This nanobody is aimed at a NIPSNAP domain-containing protein from a Chloroflexota bacterium; the target sequence shown may be one domain of it.

Target: MAIVHRRTFFGKPGEGDKIIALLKQGEKLFIKFGMKYKARILSDYNSGRTDRIIWEWEVSSLGQLDADMEKAMKDPKAGAEFGAWFGKLTPLITHAEVDNLAVK

Starting nanobody: QVQLQESGGGLVQAGGSLRLSCAASAADIRIFAMGWYRQAPGKERAAAAAASFDGTTKAADSVKGRFTISRDNAKNTVYLQMNSLKPEDTAVYYCAAKFWFGTEFRYWGQGTQVTVSS

Structure prediction before any mutation:
């Protein structure tokens, strides 16, 4: 069963484009540390949901994410680079939401 | 692997306050949701408070309004401020971490004892 792990980032006014750029950097970091998923970044298209950015990736189980990150974190550089990346992301958002969706 | 070390436990009178600290090493806490759990004698470990990566927090109903979790990313440290303590708050308190996209708290400290006397 395929599961879509969706993160919705609720951006502060005007920060949507910065969030998109940062999520693209995040995807490169995942790949750098061996975490490659079928993923996409989505933004609003004429629905009035300004600065709301969605990052989705497809996994076979939710435990896959925990196990893959645990493996990546054996490289001491991973913690530092992910930490710096999160340090740039969190000031741009008010909060985030998680959905885990089964593919039918 | 992130390593967590609690401190600040001890004996305190009912009505008093205590602040627990959780120092993290070997990883930056910004990539984690952080939580405090407690286990009273003869009971299962239960959540007390948690902080998401985005800064939002929540507390269990039994401690709501009395316990506040906070994080200082620059010091790589998480705190639990415990006010208006009651004897039923007596427990071993554990710091825990979960990856921001993870499903389970996988990293745990050794625990620190809090004893509230009447």

Residues are numbered sequentially along each chain as shown, not by an antibody scheme. The nanobody reaches the target mainly through its three binding loops, CDR1, CDR2 and CDR3. In the starting design, Ile31 of CDR1 lies against target residues Met73, Phe82 and Phe86, which are helical, while Arg30 beside it rests on the target's Gly83. In CDR2, Phe53 covers Phe86, Thr90, Ile93 and Ala96, and the side chain of Asp54 bonds to the backbone of Ala96 and sits against His95. CDR3 supplies the rest: Phe99, Trp100 and Phe101 lie among target methionines and aromatic residues, and Thr103 and Arg106 meet the acidic pair Asp66 and Glu70. The site is therefore largely nonpolar, with charged residues among the greasy ones.

Structures and outcomes alike are computed: a model built each interface, and a score of that model gave the predicted effect on binding. Nothing here has been measured. Each design is compared with the parent, the best design up to that point.

The first design carries two substitutions, Asp28Gly in CDR1 and Phe53Ile in CDR2. Asp28 has no steady contact with the target, whereas Phe53 packs on the target's Phe86, Thr90, Ile93 and Ala96. The pair is expected to hurt badly, and the parent stays. The model gives no pose firm enough to show what Ile53 touches. Isoleucine is smaller than phenylalanine and has no aromatic ring, which may leave this patch poorly covered, but the two substitutions cannot be separated.

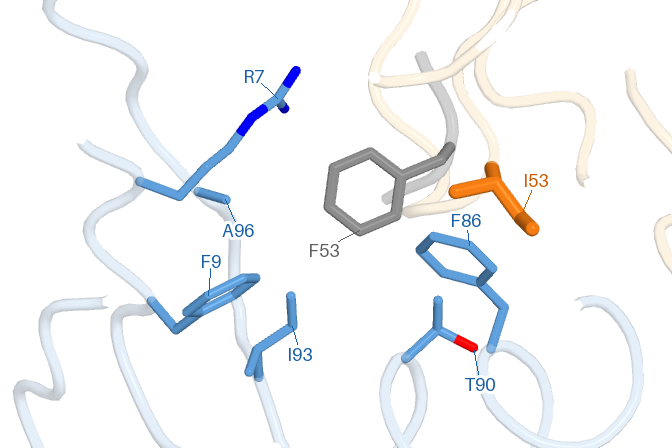
Phe53Ile laid onto the earlier design's pose, with the old side chain in gray, the new one in orange and target residues Arg7, Phe9, Phe86, Thr90, Ile93 and Ala96 in blue. Each close-up shows one of several predicted models, with close polar atoms joined by dashes; the text goes by what most predictions agree on, which may be fewer bonds.

The next design joins Phe53Tyr to Phe101Tyr in CDR3. In the parent, Phe53 holds the patch just described, and Phe101 packs on the target's Phe30, Met35, Trp57, Leu65 and Met69. Together the tyrosines are predicted to bind more weakly, so the parent is kept. Their contacts cannot be read with confidence. At position 53, the added hydroxyl may sit poorly against nonpolar neighbors; the share of each substitution is unknown.

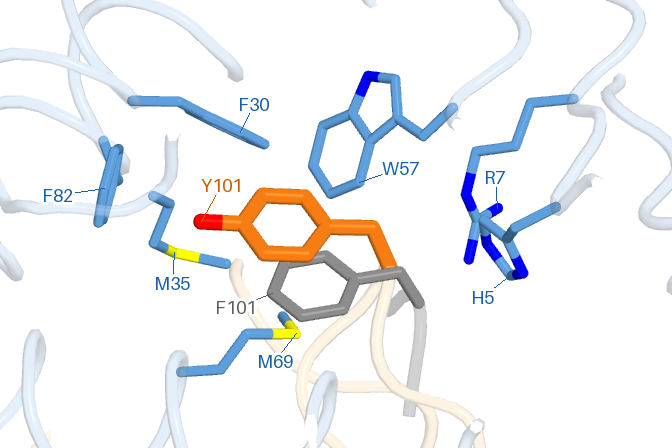
Phe101Tyr near target residues His5, Arg7, Phe30, Met35, Trp57, Met69 and Phe82.

Arg30Tyr in CDR1 is then paired with Thr103Ser in CDR3. Arg30 packs on the target's Gly83; Thr103 packs on Leu62 and bonds to Asp66 through both its backbone and its side chain. This design is expected to hurt, and the parent is unchanged. Again no reliable pose emerges. Serine keeps the hydroxyl but lacks the methyl group that threonine can set against Leu62, which is one possible factor, though the contacts do not settle the matter.

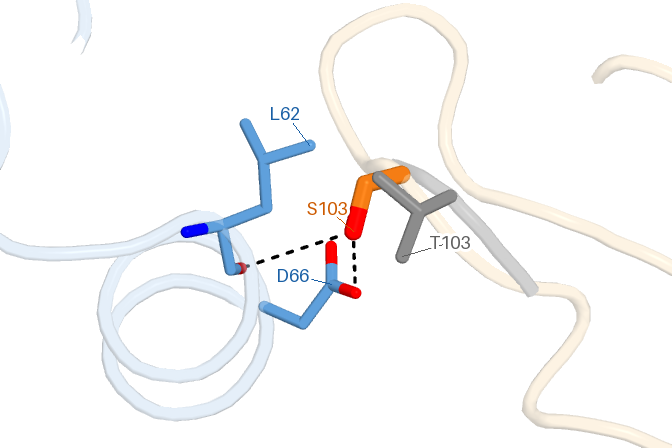
Thr103Ser beside target residues Leu62 and Asp66.

Two neighbors in CDR3 change next, Phe101Asp and Gly102Ser. Phe101 has the broad nonpolar contacts already listed, while Gly102 only grazes the target's Asp66. The design is predicted to bind more tightly and becomes the parent. Asp101 now hydrogen-bonds to the target's His5, forms a salt bridge with Arg7 and packs on both; Ser102 hydrogen-bonds to Asp66. There are losses too: the backbone bond from Trp100 to Arg7, and Thr103's backbone bond to Asp66 and packing on Leu62. The likely gain is a negative charge placed beside a positive one, but serine's part is not isolated.

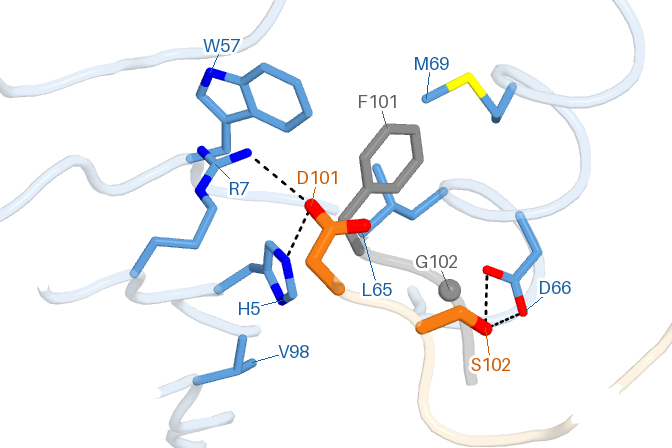
Phe101Asp and Gly102Ser near target residues His5, Arg7, Trp57, Leu65, Asp66, Met69 and Val98.

On this new parent, Arg30Lys is combined with Phe99Tyr. Arg30 now hydrogen-bonds to the backbone of the target's Gly83 as well as packing on it, and Phe99 packs on Met69, Glu70 and Met73. The pair is expected to hurt, so it is not carried forward. Lys30 still packs on Gly83 but loses the bond, and Tyr99 keeps the two methionines but not Glu70. Elsewhere Thr103 regains Leu62 and its side-chain bond to Asp66, and Arg106 packs on Glu70, while Gln1 loses its bond to the backbone of Glu70, Asp101 its packing on His5, and Ser102 its bond to Asp66. The missing bond at Gly83 may matter, though the result belongs to the pair.

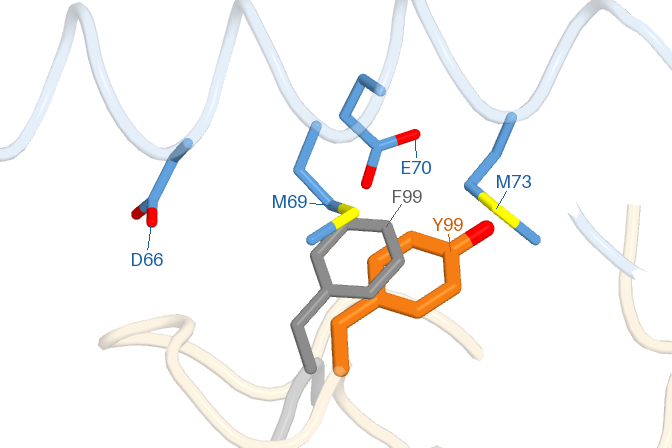
Phe99Tyr near target residues Asp66, Met69, Glu70 and Met73.

Phe99Gln and Arg106Asn follow, both in CDR3. Phe99 packs on the target's Met69, Glu70 and Met73, and Arg106 on Asp66. The design is predicted to bind much more weakly, and the parent stands. The new side chains have no dependable placement. The pair removes an aromatic ring from beside the methionines and a positive charge from beside an acidic residue; either loss could contribute.

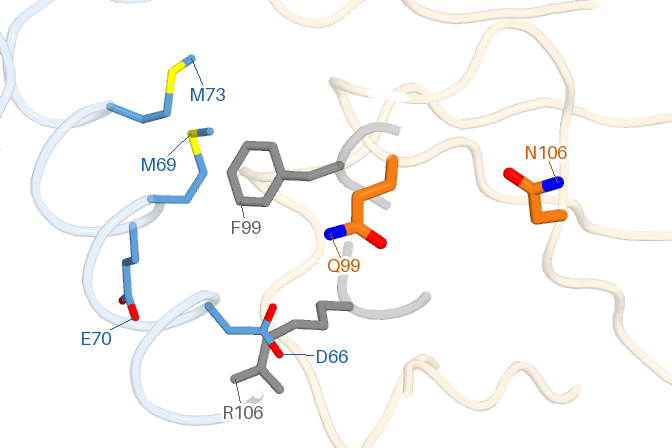
Phe99Gln and Arg106Asn near target residues Asp66, Met69, Glu70 and Met73.

The following design has Phe53Asp in CDR2 and Phe99His in CDR3. Phe53 still covers the target's Phe86, Thr90, Ile93 and Ala96, and Phe99 still lies on Met69, Glu70 and Met73. A large loss of binding is predicted, and the parent is retained. No trustworthy interface is modelled. Aspartate puts a charge where the target offers mostly nonpolar surface, a probable handicap, but histidine's effect is mixed in with it.

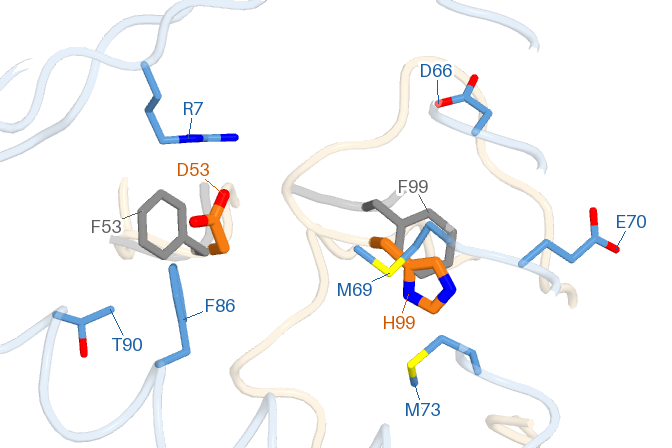
Phe53Asp and Phe99His near target residues Arg7, Asp66, Met69, Glu70, Met73, Phe86 and Thr90.

Arg30Asn and Phe53Leu come together in the next design. The arginine bonds to the backbone of the target's Gly83 and packs on it; the phenylalanine sits on the Phe86, Thr90, Ile93 and Ala96 patch. The combination is expected to hurt badly, leaving the parent in place. The model does not settle on contacts for either newcomer. Leucine is nonpolar but smaller than phenylalanine and not aromatic, so it may fill the patch less well; asparagine, shorter and uncharged, may also contribute.

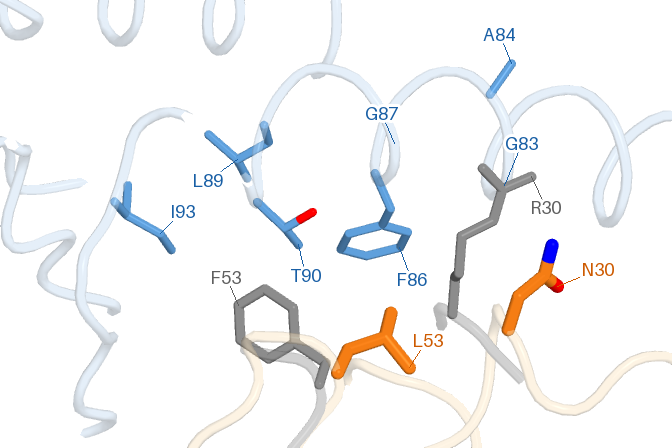
Arg30Asn and Phe53Leu near target residues Gly83, Ala84, Phe86, Gly87, Leu89, Thr90 and Ile93.

Arg106His is tried alone. In the parent, Arg106 packs on the target's Asp66. This single substitution is predicted to bind much more weakly, and the parent does not change. Where His106 would sit is unclear from the model. Histidine is shorter and mostly uncharged near neutral pH, so it probably answers the acidic Asp66 less well than arginine does.

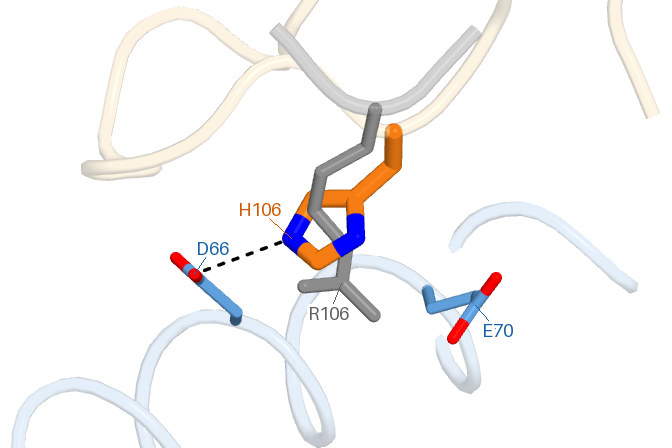
Arg106His beside target residues Asp66 and Glu70.

Two adjacent aromatic residues of CDR3 change in the next design: Phe99Arg and Trp100Gln. Phe99 packs on the target's Met69, Glu70 and Met73, and Trp100 on Arg7, Phe9 and Phe86. The pair is expected to hurt severely, and the parent is kept. No contacts can be assigned with assurance. Losing two aromatic side chains from a largely nonpolar site is the likely trouble, though their shares cannot be told apart.

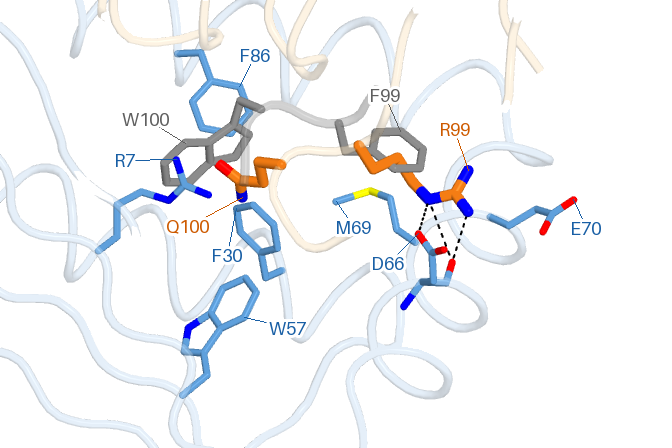
Phe99Arg and Trp100Gln near target residues Arg7, Phe30, Trp57, Asp66, Met69, Glu70 and Phe86.

Phe53Trp is a single substitution in CDR2. The old phenylalanine packs on the target's Phe86, Thr90, Ile93 and Ala96. The design is predicted to bind more tightly and becomes the parent. Trp53 keeps Phe86, Ile93 and Ala96, gives up Thr90, and adds Phe9 and Leu89. Nearby, Phe99 gains Phe82 and Phe86 but loses Glu70, and Trp100 gains Phe30; Gln1 loses its bond to Glu70, and Arg30 its packing on Gly83. Tryptophan's larger aromatic surface probably covers more of this nonpolar patch.

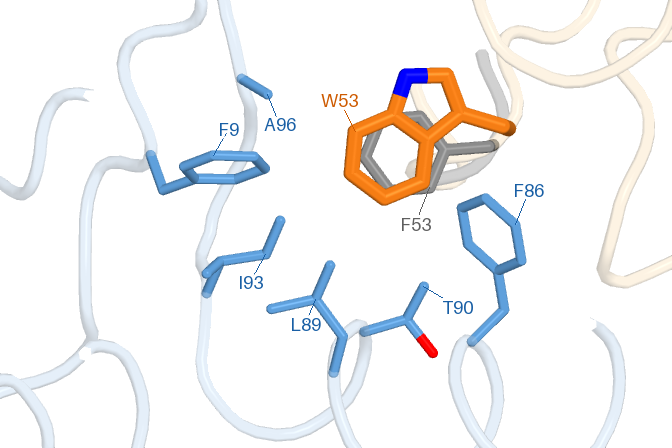
Phe53Trp near target residues Phe9, Phe86, Leu89, Thr90, Ile93 and Ala96.

Next is Arg30Glu, also alone. Arg30 bonds to the backbone of the target's Gly83 and now packs on Gly87. A much weaker binder is predicted, and the parent remains. The modelled pose is too uncertain to show what Glu30 does. Glutamate reverses the charge and is shorter, so it probably cannot replace arginine's bond.

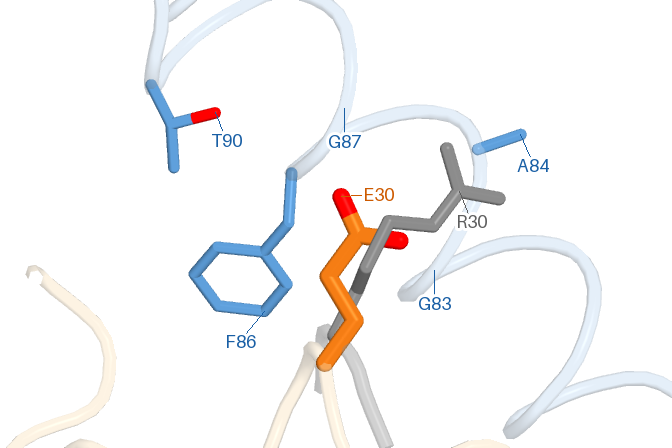
Arg30Glu near target residues Gly83, Ala84, Phe86, Gly87 and Thr90.

Arg30Lys now appears without a partner. The arginine has the same contacts as before: the bond to Gly83's backbone and packing on Gly87. The substitution is expected to hurt, and the parent holds its place. Lys30 packs on Gly83, but the hydrogen bond is gone. Since the positive charge is retained, the lost bond is the likelier reason.

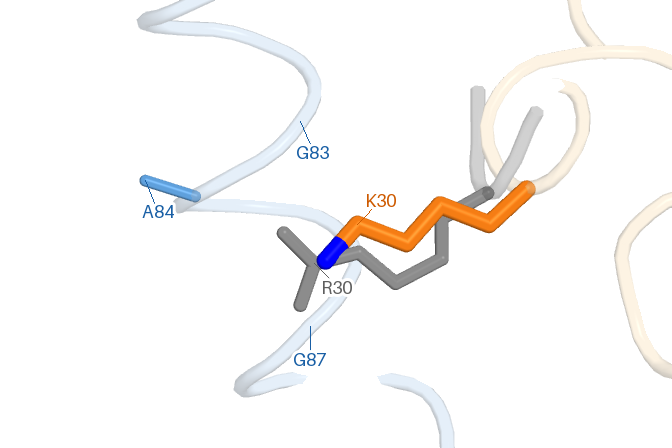
Arg30Lys near target residues Gly83, Ala84 and Gly87.

The next design pairs Ile31Pro in CDR1 with Ser52Gly in CDR2. Ile31 packs on the target's Met73, Phe82 and Phe86; Ser52 has no steady contact. Together they are predicted to bind more tightly, and the design becomes the parent. Pro31 keeps both phenylalanines and exchanges Met73 for Gly83. Asp28 now packs on Gly83 and Phe32 on Met73, while Trp100 loses Trp85. Proline is nonpolar and rigid, which may steady the loop; Gly52 still touches nothing steadily, so its contribution is unexplained.

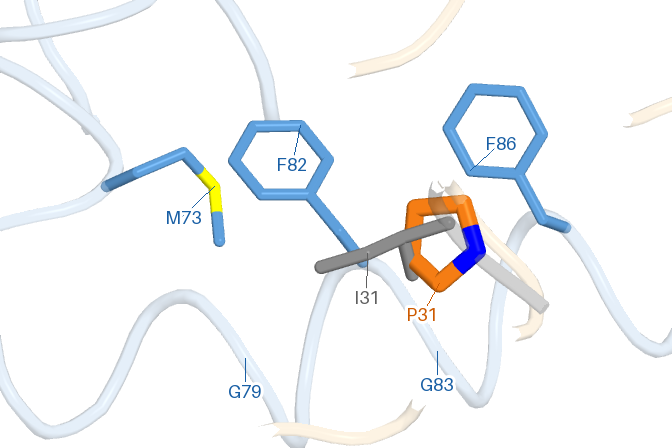
Ile31Pro near target residues Met73, Gly79, Phe82, Gly83 and Phe86.

Pro31Leu is then combined with Asp54Ser. Pro31 packs on the target's Phe82, Gly83 and Phe86; Asp54 packs on His95 and bonds to the backbone of Ala96. The pair is expected to hurt badly, and the parent is untouched. Neither new side chain has a credible position. Serine is shorter and lacks aspartate's charge, so it may not preserve the contacts at His95 and Ala96, but leucine could share the blame.

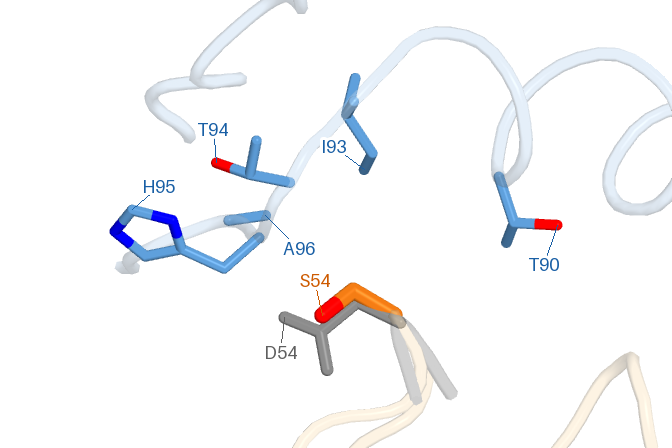
Asp54Ser laid onto the earlier design's pose, near target residues Thr90, Ile93, Thr94, His95 and Ala96.

Arg30Lys returns, this time with Phe99Leu. Arg30 bonds to the backbone of the target's Gly83 and packs on it, and Phe99 packs on Phe30, Met69, Met73, Phe82 and Phe86. The design is predicted to bind much more weakly, so the parent stays. Lys30 packs on Gly83 and Gly87 without the bond. Leu99 keeps the methionines and touches Glu70, but loses all three phenylalanines. Asp101 gains packing on His5 and Met69 and loses Val98; Trp53 loses Thr90, and Trp100 loses Trp55. Leucine's smaller, non-aromatic side chain probably adds to the harm of losing arginine's bond.

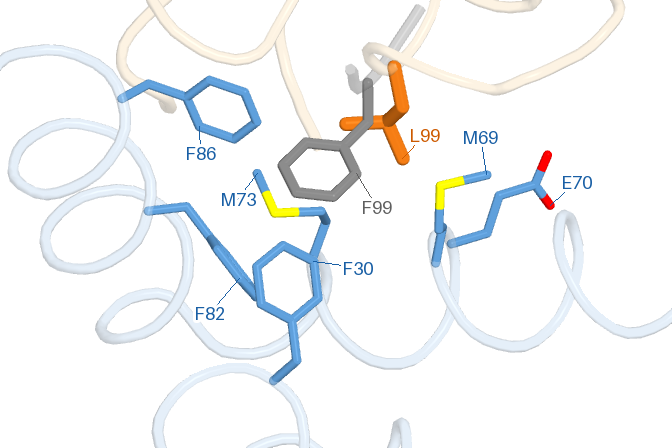
Phe99Leu near target residues Phe30, Met69, Glu70, Met73, Phe82 and Phe86.

The best design is thus the last parent, which carries Ile31Pro, Ser52Gly, Phe53Trp, Phe101Asp and Gly102Ser. It is predicted to bind far more tightly than the starting nanobody, through a confidently modelled interface.

Final nanobody: QVQLQESGGGLVQAGGSLRLSCAASAADIRPFAMGWYRQAPGKERAAAAAAGWDGTTKAADSVKGRFTISRDNAKNTVYLQMNSLKPEDTAVYYCAAKFWDSTEFRYWGQGTQVTVSS

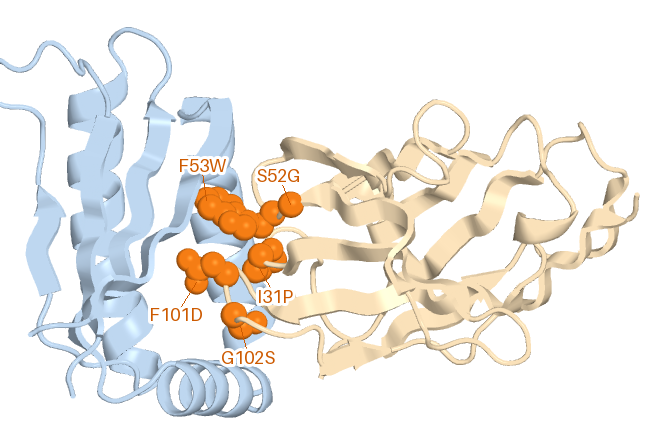
The whole final complex, with the target in pale blue, the nanobody in pale orange and the side chains that differ from the start as orange spheres.

For this target, the predictions favor a broad aromatic surface with a few well-placed polar contacts. The clearest lesson is at binder position 53, where tryptophan alone is expected to help by covering the target's Phe9, Phe86, Leu89, Ile93 and Ala96. Isoleucine, leucine, tyrosine and aspartate all fare worse there, though each was tested with a partner. Position 99 also appears to want phenylalanine, to lie among the target's methionines and phenylalanines; every replacement was paired, so this is less certain. Trp100 is best kept, on the evidence of one paired design.

Arginine is favored at position 30, where it bonds to the backbone of Gly83: lysine and glutamate each hurt when tested alone. Arginine at 106 also seems worth keeping near the acidic Asp66, since histidine alone is expected to hurt badly, even though the final model shows no steady contact for it. Aspartate at 101 suits His5 and Arg7, with serine at 102 as its untested-alone companion. Asp54 and Thr103 are prudent to retain for their bonds to Ala96 and Asp66, although their replacements were never isolated. Proline at 31 is promising, but it arrived with Gly52. What to avoid, on these predictions, is shrinking the aromatic residues, placing a charge at position 53, or giving up the arginines at 30 and 106.